A phenylalanine sits on a helix of Mini-circle protein, the target here, offering its ring to a partner amid leucines and charged side chains. Facing it is a 76-residue minibinder that makes contact mainly through two helices. Every structure and every effect on binding below comes from computation, and none from measurement.

Target sequence: MNSSVPGQRVLVQLLLEKFDQLVDTVHGIPDELVNFTLPAQASNSPVQILVHCCGMMRRWSSTVNLGVAVPRDRDAEFSAQMEKQDALKLADATRTAFIADLSHTRMHQPPAATLPGRESEYWMGTCEGVLLHVFEELCQHLGHLEITRDVLGLRAS

Starting binder sequence: MFKLTADERKRIKDRYMERFKKEYKQLVKIYRALREEYEEEDEDGGGDDFEEVFPVLVSILLQYLRYYRQLLKQMS

A model of the two together, with the target as the first chain:
């Protein structure tokens, strides 16, 4: 049973909107550029950013909030190289799974699990706090992605 | 090779500053909506909204600035 209150509906709506902005941004990057990494320390390709966001979202929405483990290899996310269409298929599957996680989430309750080293974070008190952290991460990665896209576009032409 | 012109730097900076403005409004909307879930008496006209979203907004801004500075180092 999906039980939504207005505040939870707003959070879910904006989470999905932000993820969709990431996906749309990757979709709009030419196939030949989508796996390029800028020559900057800690820079990632558009595909790597999207794949990382997929892993990050599911770790918080499933492994942490629901206590249902999702396999994740964070290092593999930041070394990913994929056809754009394969990355978009992954994002679509992630979106569907994330929505299912949200439908089972008891927003006001503590997360079912914690992550080593993150137990004392101010947002770990409730599942909705964890999801606010996901929103923060999506905002950060969208910003990184758009800067990366802009620079790639300027240098490719 | 990857050096950004002054105009290019300005356009990129303007774009991420505009995103910040939108994200501030989005965070305020989220926090207000979540606050109503707890059935709190609403008495503040706006002062607490900034304090509630400020840590998240600062985190986002610092990540953008860090990435942008790293790009400038490599693109100079």

That phenylalanine is the target's F135. Each variant carries one edit to the binder and is compared with the running best, initially the starting design.

What does V56I, on the binder's second helix, do? It is predicted to be tolerated. Valine only grazes the target's Y122, while the longer isoleucine rests against L132 and E136. The added contact brings no clear benefit, and valine stays.

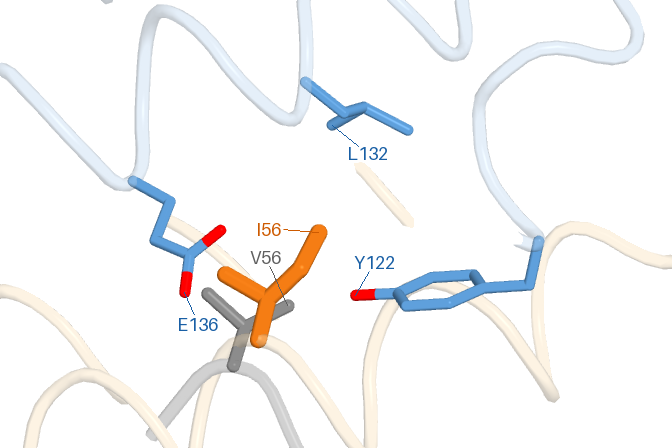
V56I beside target Y122, L132 and E136, with the old side chain in gray, the new one in orange and target residues in blue. The close-ups each come from a single predicted structure, whose polar contacts are dashed; the description keeps to bonds found in a majority of the models.

How does L71F fare, farther along that helix? The modelled interaction gets weaker. Both side chains lie against the target's I147, but the binder's K29, I30 and L34 lose their contacts with target V10, L11 and G7. The bulkier ring may shift the binder enough to loosen the far end of the interface.

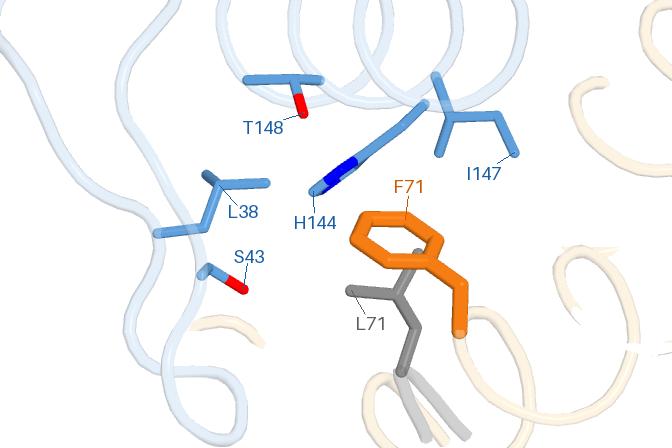
L71F with target L38, H144 and I147, the old binder laid onto the new pose.

What about R15H, on the first helix? The result is a large predicted loss. Arginine forms a salt bridge with the target's D150, and with histidine no reliable pose emerges. A rigid, mostly neutral ring may be unable to keep that polar link.

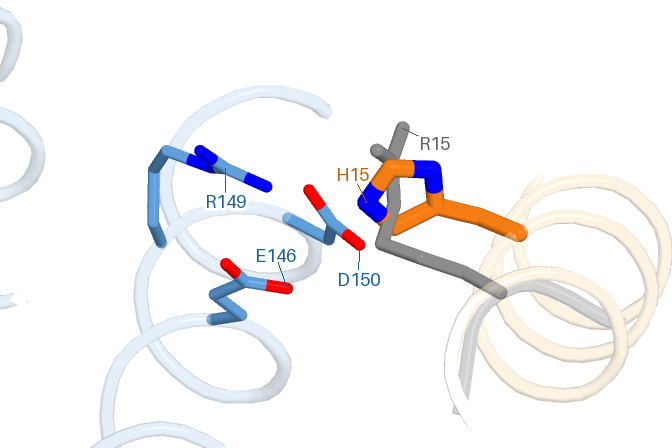
R15H near target E146, R149 and D150, the variant laid onto the earlier pose.

And if the edit is L71K? It is expected to hurt badly. Leucine covers the target's I147, whereas the lysine variant cannot be placed with confidence. A charge is probably costly against this hydrophobic patch.

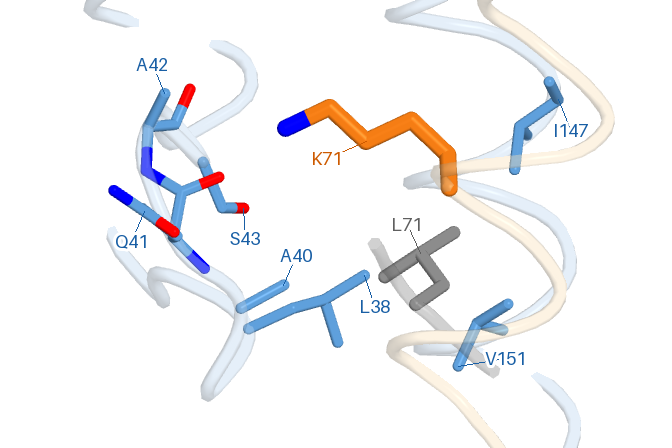
L71K near target L38, I147 and V151, the variant laid onto the earlier pose.

What follows from Q26D, midway along the first helix? This is a predicted gain, and the variant becomes the running best. Glutamine hydrogen-bonds to the target's K18, and aspartate turns that into a salt bridge while still touching L14 and F135. The charge pairing plausibly explains the gain, though the binder's R19 also picks up a hydrogen bond to target Q21.

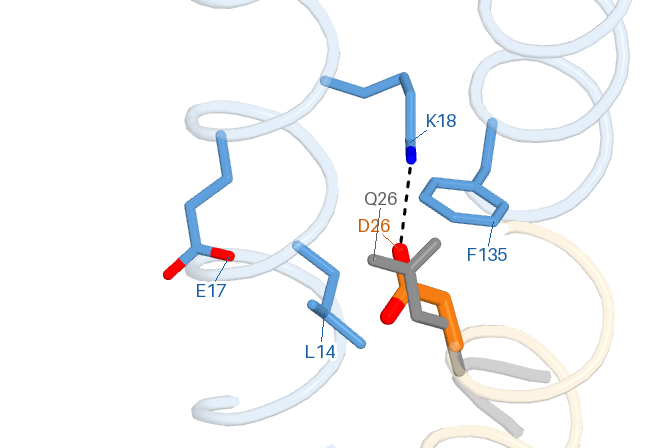
Q26D with target L14, E17, K18 and F135.

Next door, what does L27M bring? The edit is predicted to be damaging. Leucine and methionine both lean on the target's F135, so the contacts do not explain the difference.

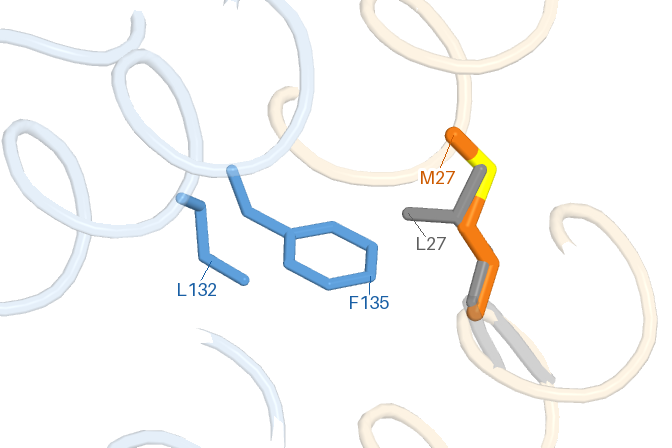
L27M with target L132 and F135.

How does L4F, in the binder's opening loop, play out? Predicted binding is about unchanged, so leucine stays. It only brushes the target's L154 and R155, while phenylalanine settles against P39 and V151. Elsewhere the binder's D26 and L34 lose touch with target F135 and G7, which may cancel any benefit.

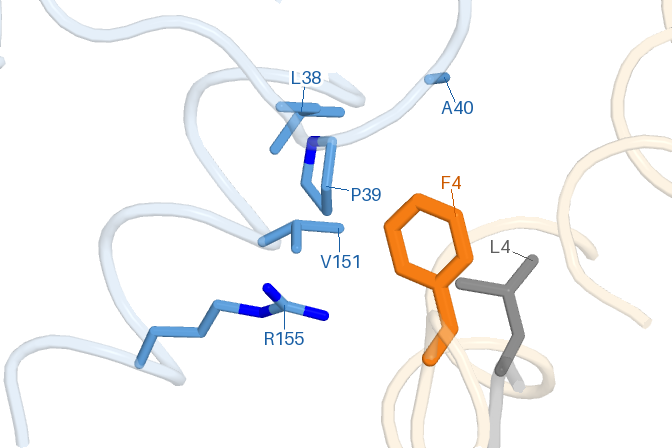
L4F with target P39, V151 and R155, the old binder laid onto the new pose.

Where does Q70W, on the second helix, leave things? It gives a predicted loss. Glutamine skims the target's A40 and Q41, and tryptophan presses against Q41, while the binder's E23 loses some contact with target K18. A large ring may be a poor match for this polar loop residue.

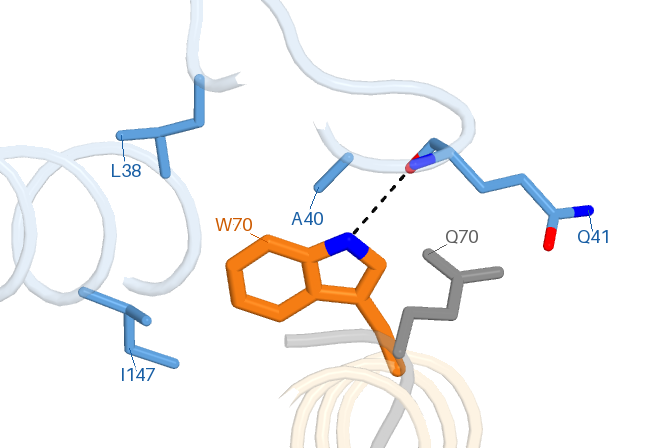
Q70W with target L38, A40, Q41 and I147.

What happens with Y67M, one turn earlier? The modelled interaction gets much weaker. In the running best, tyrosine lies against the target's S43, H144 and I147 and hydrogen-bonds to T148. Methionine touches only Q140 and H144. With neither ring nor hydroxyl, it seems unable to fill this spot or anchor itself there.

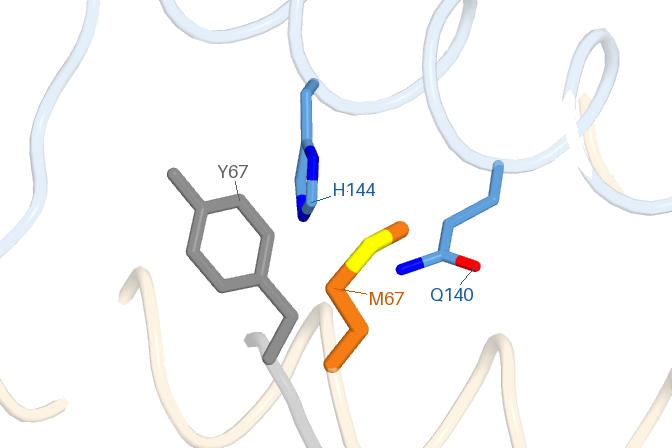
Y67M with target Q140 and H144, the old binder laid onto the new pose.

Back on the first helix, what does R15N do? It is predicted to be tolerated, and arginine is kept. Asparagine replaces the salt bridge to the target's D150 with a hydrogen bond, and no longer holds a positive charge near R149. Relief from that repulsion may offset the lost charge pair.

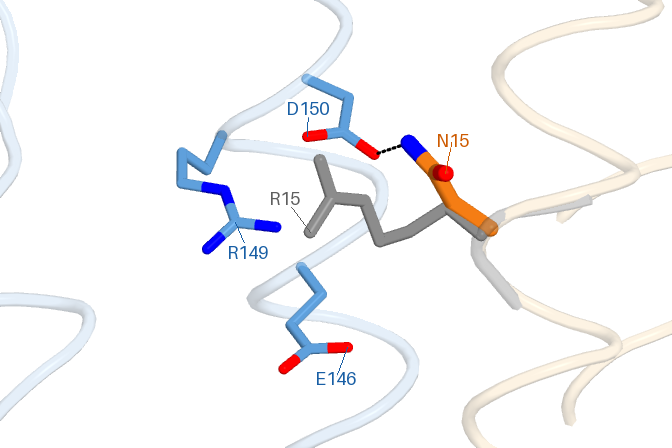
R15N with target E146, R149 and D150.

What is the effect of K3W, near the binder's N-terminus? The edit is expected to hurt. Lysine and tryptophan alike hardly reach the target's R155, so the contacts leave this result unexplained.

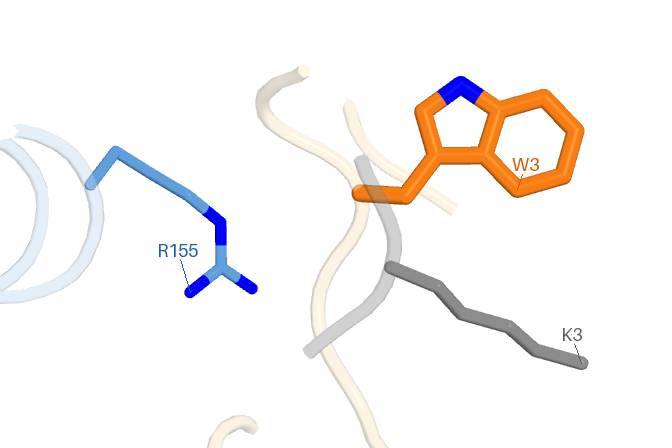
K3W beside target R155.

How does R15Q compare? Here there is a predicted loss. Arginine's salt bridge to the target's D150 disappears, and glutamine, just one carbon longer than asparagine, makes only glancing contact. Taken together, the edits here suggest that a well-placed polar bond to D150 matters more than charge itself.

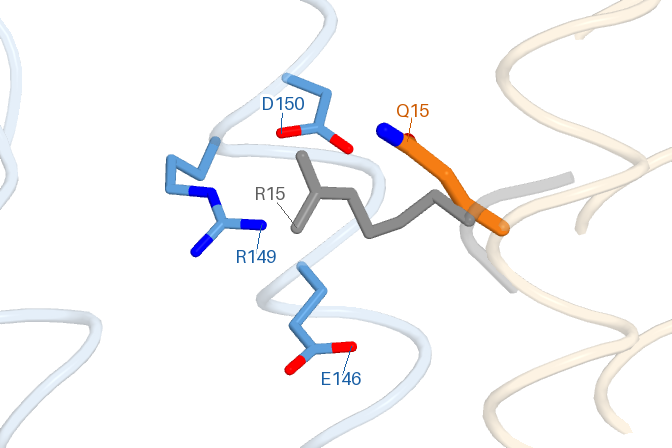
R15Q with target E146, R149 and D150.

One turn along, what comes of R19M? It is predicted to be severely damaging. Arginine forms a salt bridge with the target's E146, hydrogen-bonds to Q21 and lies against L142. Methionine merely rests on E146. Those polar bonds apparently far outweigh the cost of placing arginine near the target's positive K18.

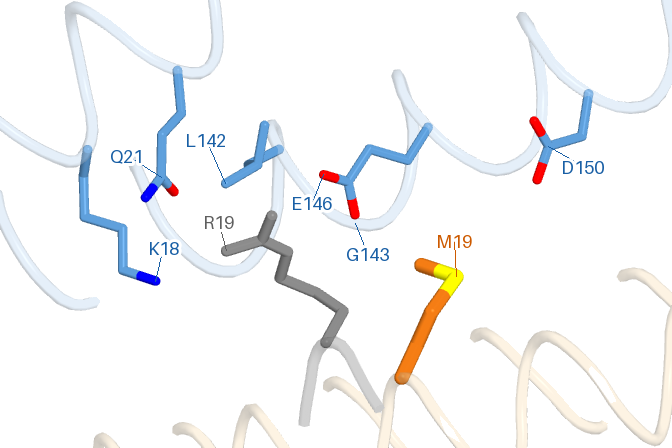
R19M with target K18, Q21, L142 and E146.

What about E37L, toward the end of the first helix? The modelled interaction weakens. Glutamate touches the target's V5 and hydrogen-bonds to H108, while leucine keeps only the V5 contact. Removing the negative charge near target E128 does not seem to repay the lost bond.

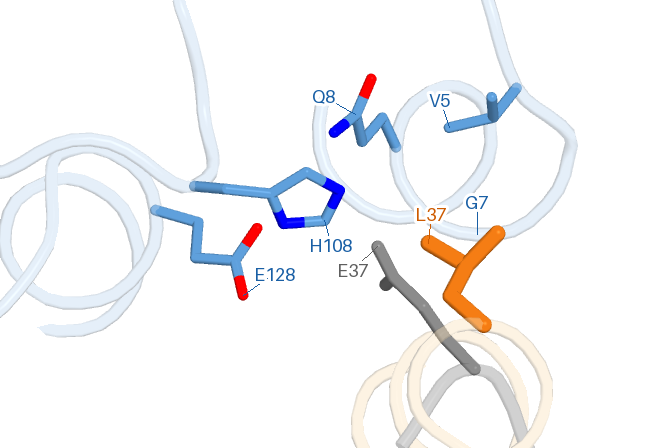
E37L with target V5, H108 and E128.

What does V56K do to the second helix's fit? It brings a predicted loss. In the running best, valine sits against the target's E136. Lysine might seem a natural partner for that acid, but it forms no salt bridge and only skirts Y122. Since isoleucine is tolerated, a compact hydrophobic side chain probably suits this position better.

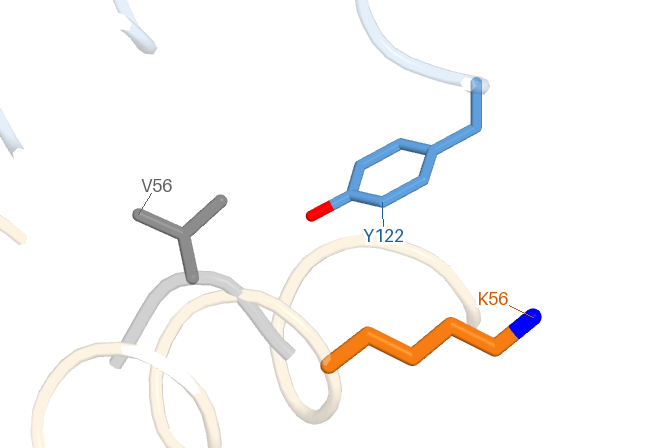
V56K beside target Y122, the old binder laid onto the new pose.

And Y64L, on the same helix? That edit is expected to hurt. Tyrosine lies over the target's Q140 and G143 and hydrogen-bonds to the backbone of C139, while leucine retains only G143. Glycine leaves room for a flat ring, and leucine likely lacks the reach to cover that surface, besides having no hydroxyl.

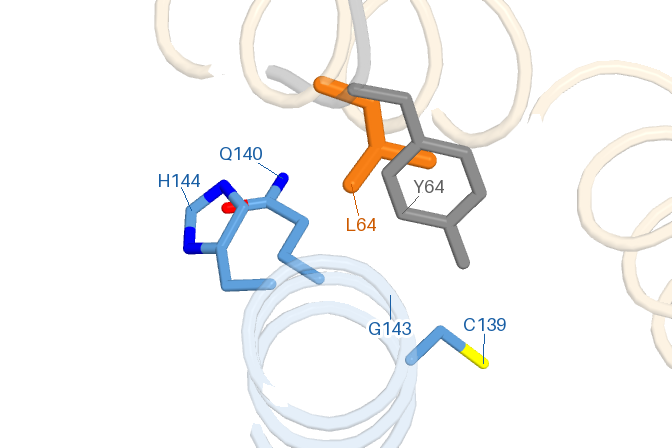
Y64L with target C139, Q140, G143 and H144.

Returning to the opening loop, how does L4Y fare? It makes little predicted difference and is not kept. Where leucine grazes the target's L154 and R155, tyrosine meets V151, but the binder's Y16 and D26 slip off target I147 and F135. As with phenylalanine, contact seems to be traded from one place to another.

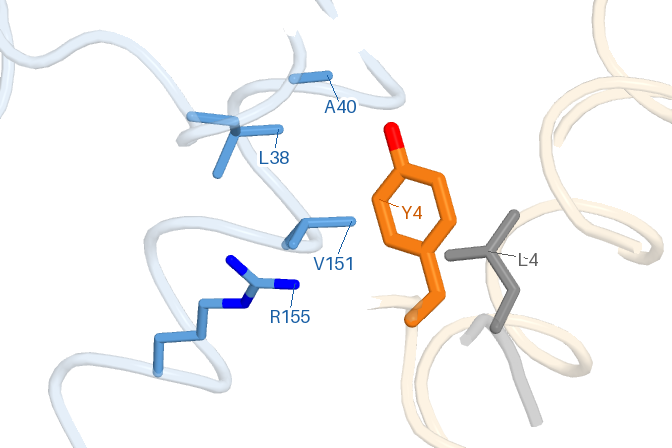
L4Y with target L38, V151 and R155, the old binder laid onto the new pose.

What does A33G, on the first helix, do? It is predicted to be advantageous and becomes the running best. Alanine touches the target's V10, while glycine makes no lasting contact. Meanwhile the binder's E37 gains a salt bridge with target R9, though a few contacts elsewhere fade. Glycine usually destabilizes a helix, but losing the methyl group may let this stretch settle differently and bring those charges together.

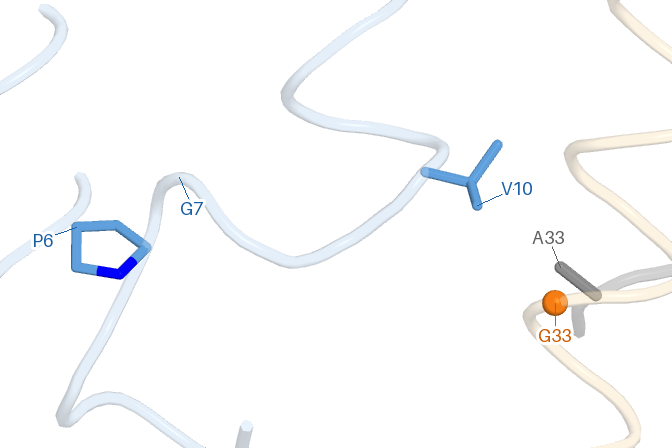
A33G with target P6, G7 and V10.

The best design overall carries Q26D and A33G, and its predicted binding is far better than that of the starting design.

Final binder sequence: MFKLTADERKRIKDRYMERFKKEYKDLVKIYRGLREEYEEEDEDGGGDDFEEVFPVLVSILLQYLRYYRQLLKQMS

Its interface is modelled with confidence. In this pose the binder's E23 still forms a salt bridge with the target's K18, but D26 no longer does, lying instead against L14 and near the like-charged E17. The explanation for Q26D therefore remains tentative.

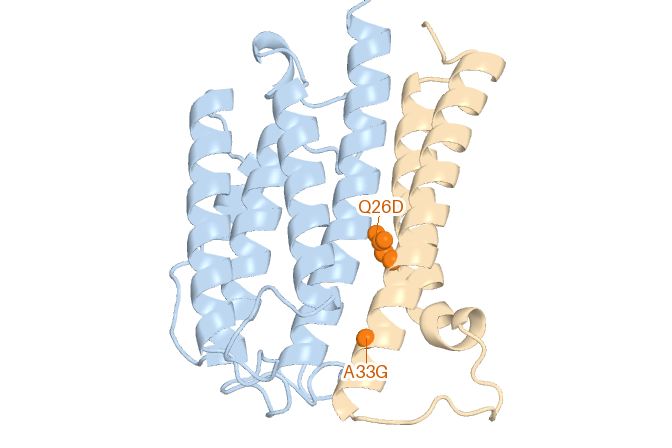
The final complex, with the target in pale blue, the binder in pale orange and side chains that differ from the start as orange spheres.

So what does this target want from a binder? Along the first helix, the predictions favor a polar bond from position 15 to the target's D150, made by arginine or asparagine, and arginine at 19 for E146 and Q21. They favor acids at 23 and 26 in the neighborhood of target K18, and glutamate at 37 for H108 and R9, with glycine at 33. Between these polar anchors, the binder's L27 and I30 cover the target's F135.

On the second helix, they favor valine or isoleucine at 56, tyrosines at 64 and 67 along the target's stretch from G143 to I147, and leucine at 71 against I147. The largest predicted losses come from replacing R19 or Y67 with methionine, or from putting histidine at 15 or lysine at 71. Also disfavored are glutamine at 15, methionine at 27, leucine at 37 or 64, and lysine at 56. Extra aromatic bulk earns nothing in these models: it is neutral at 4 and costly at 3, 70 and 71.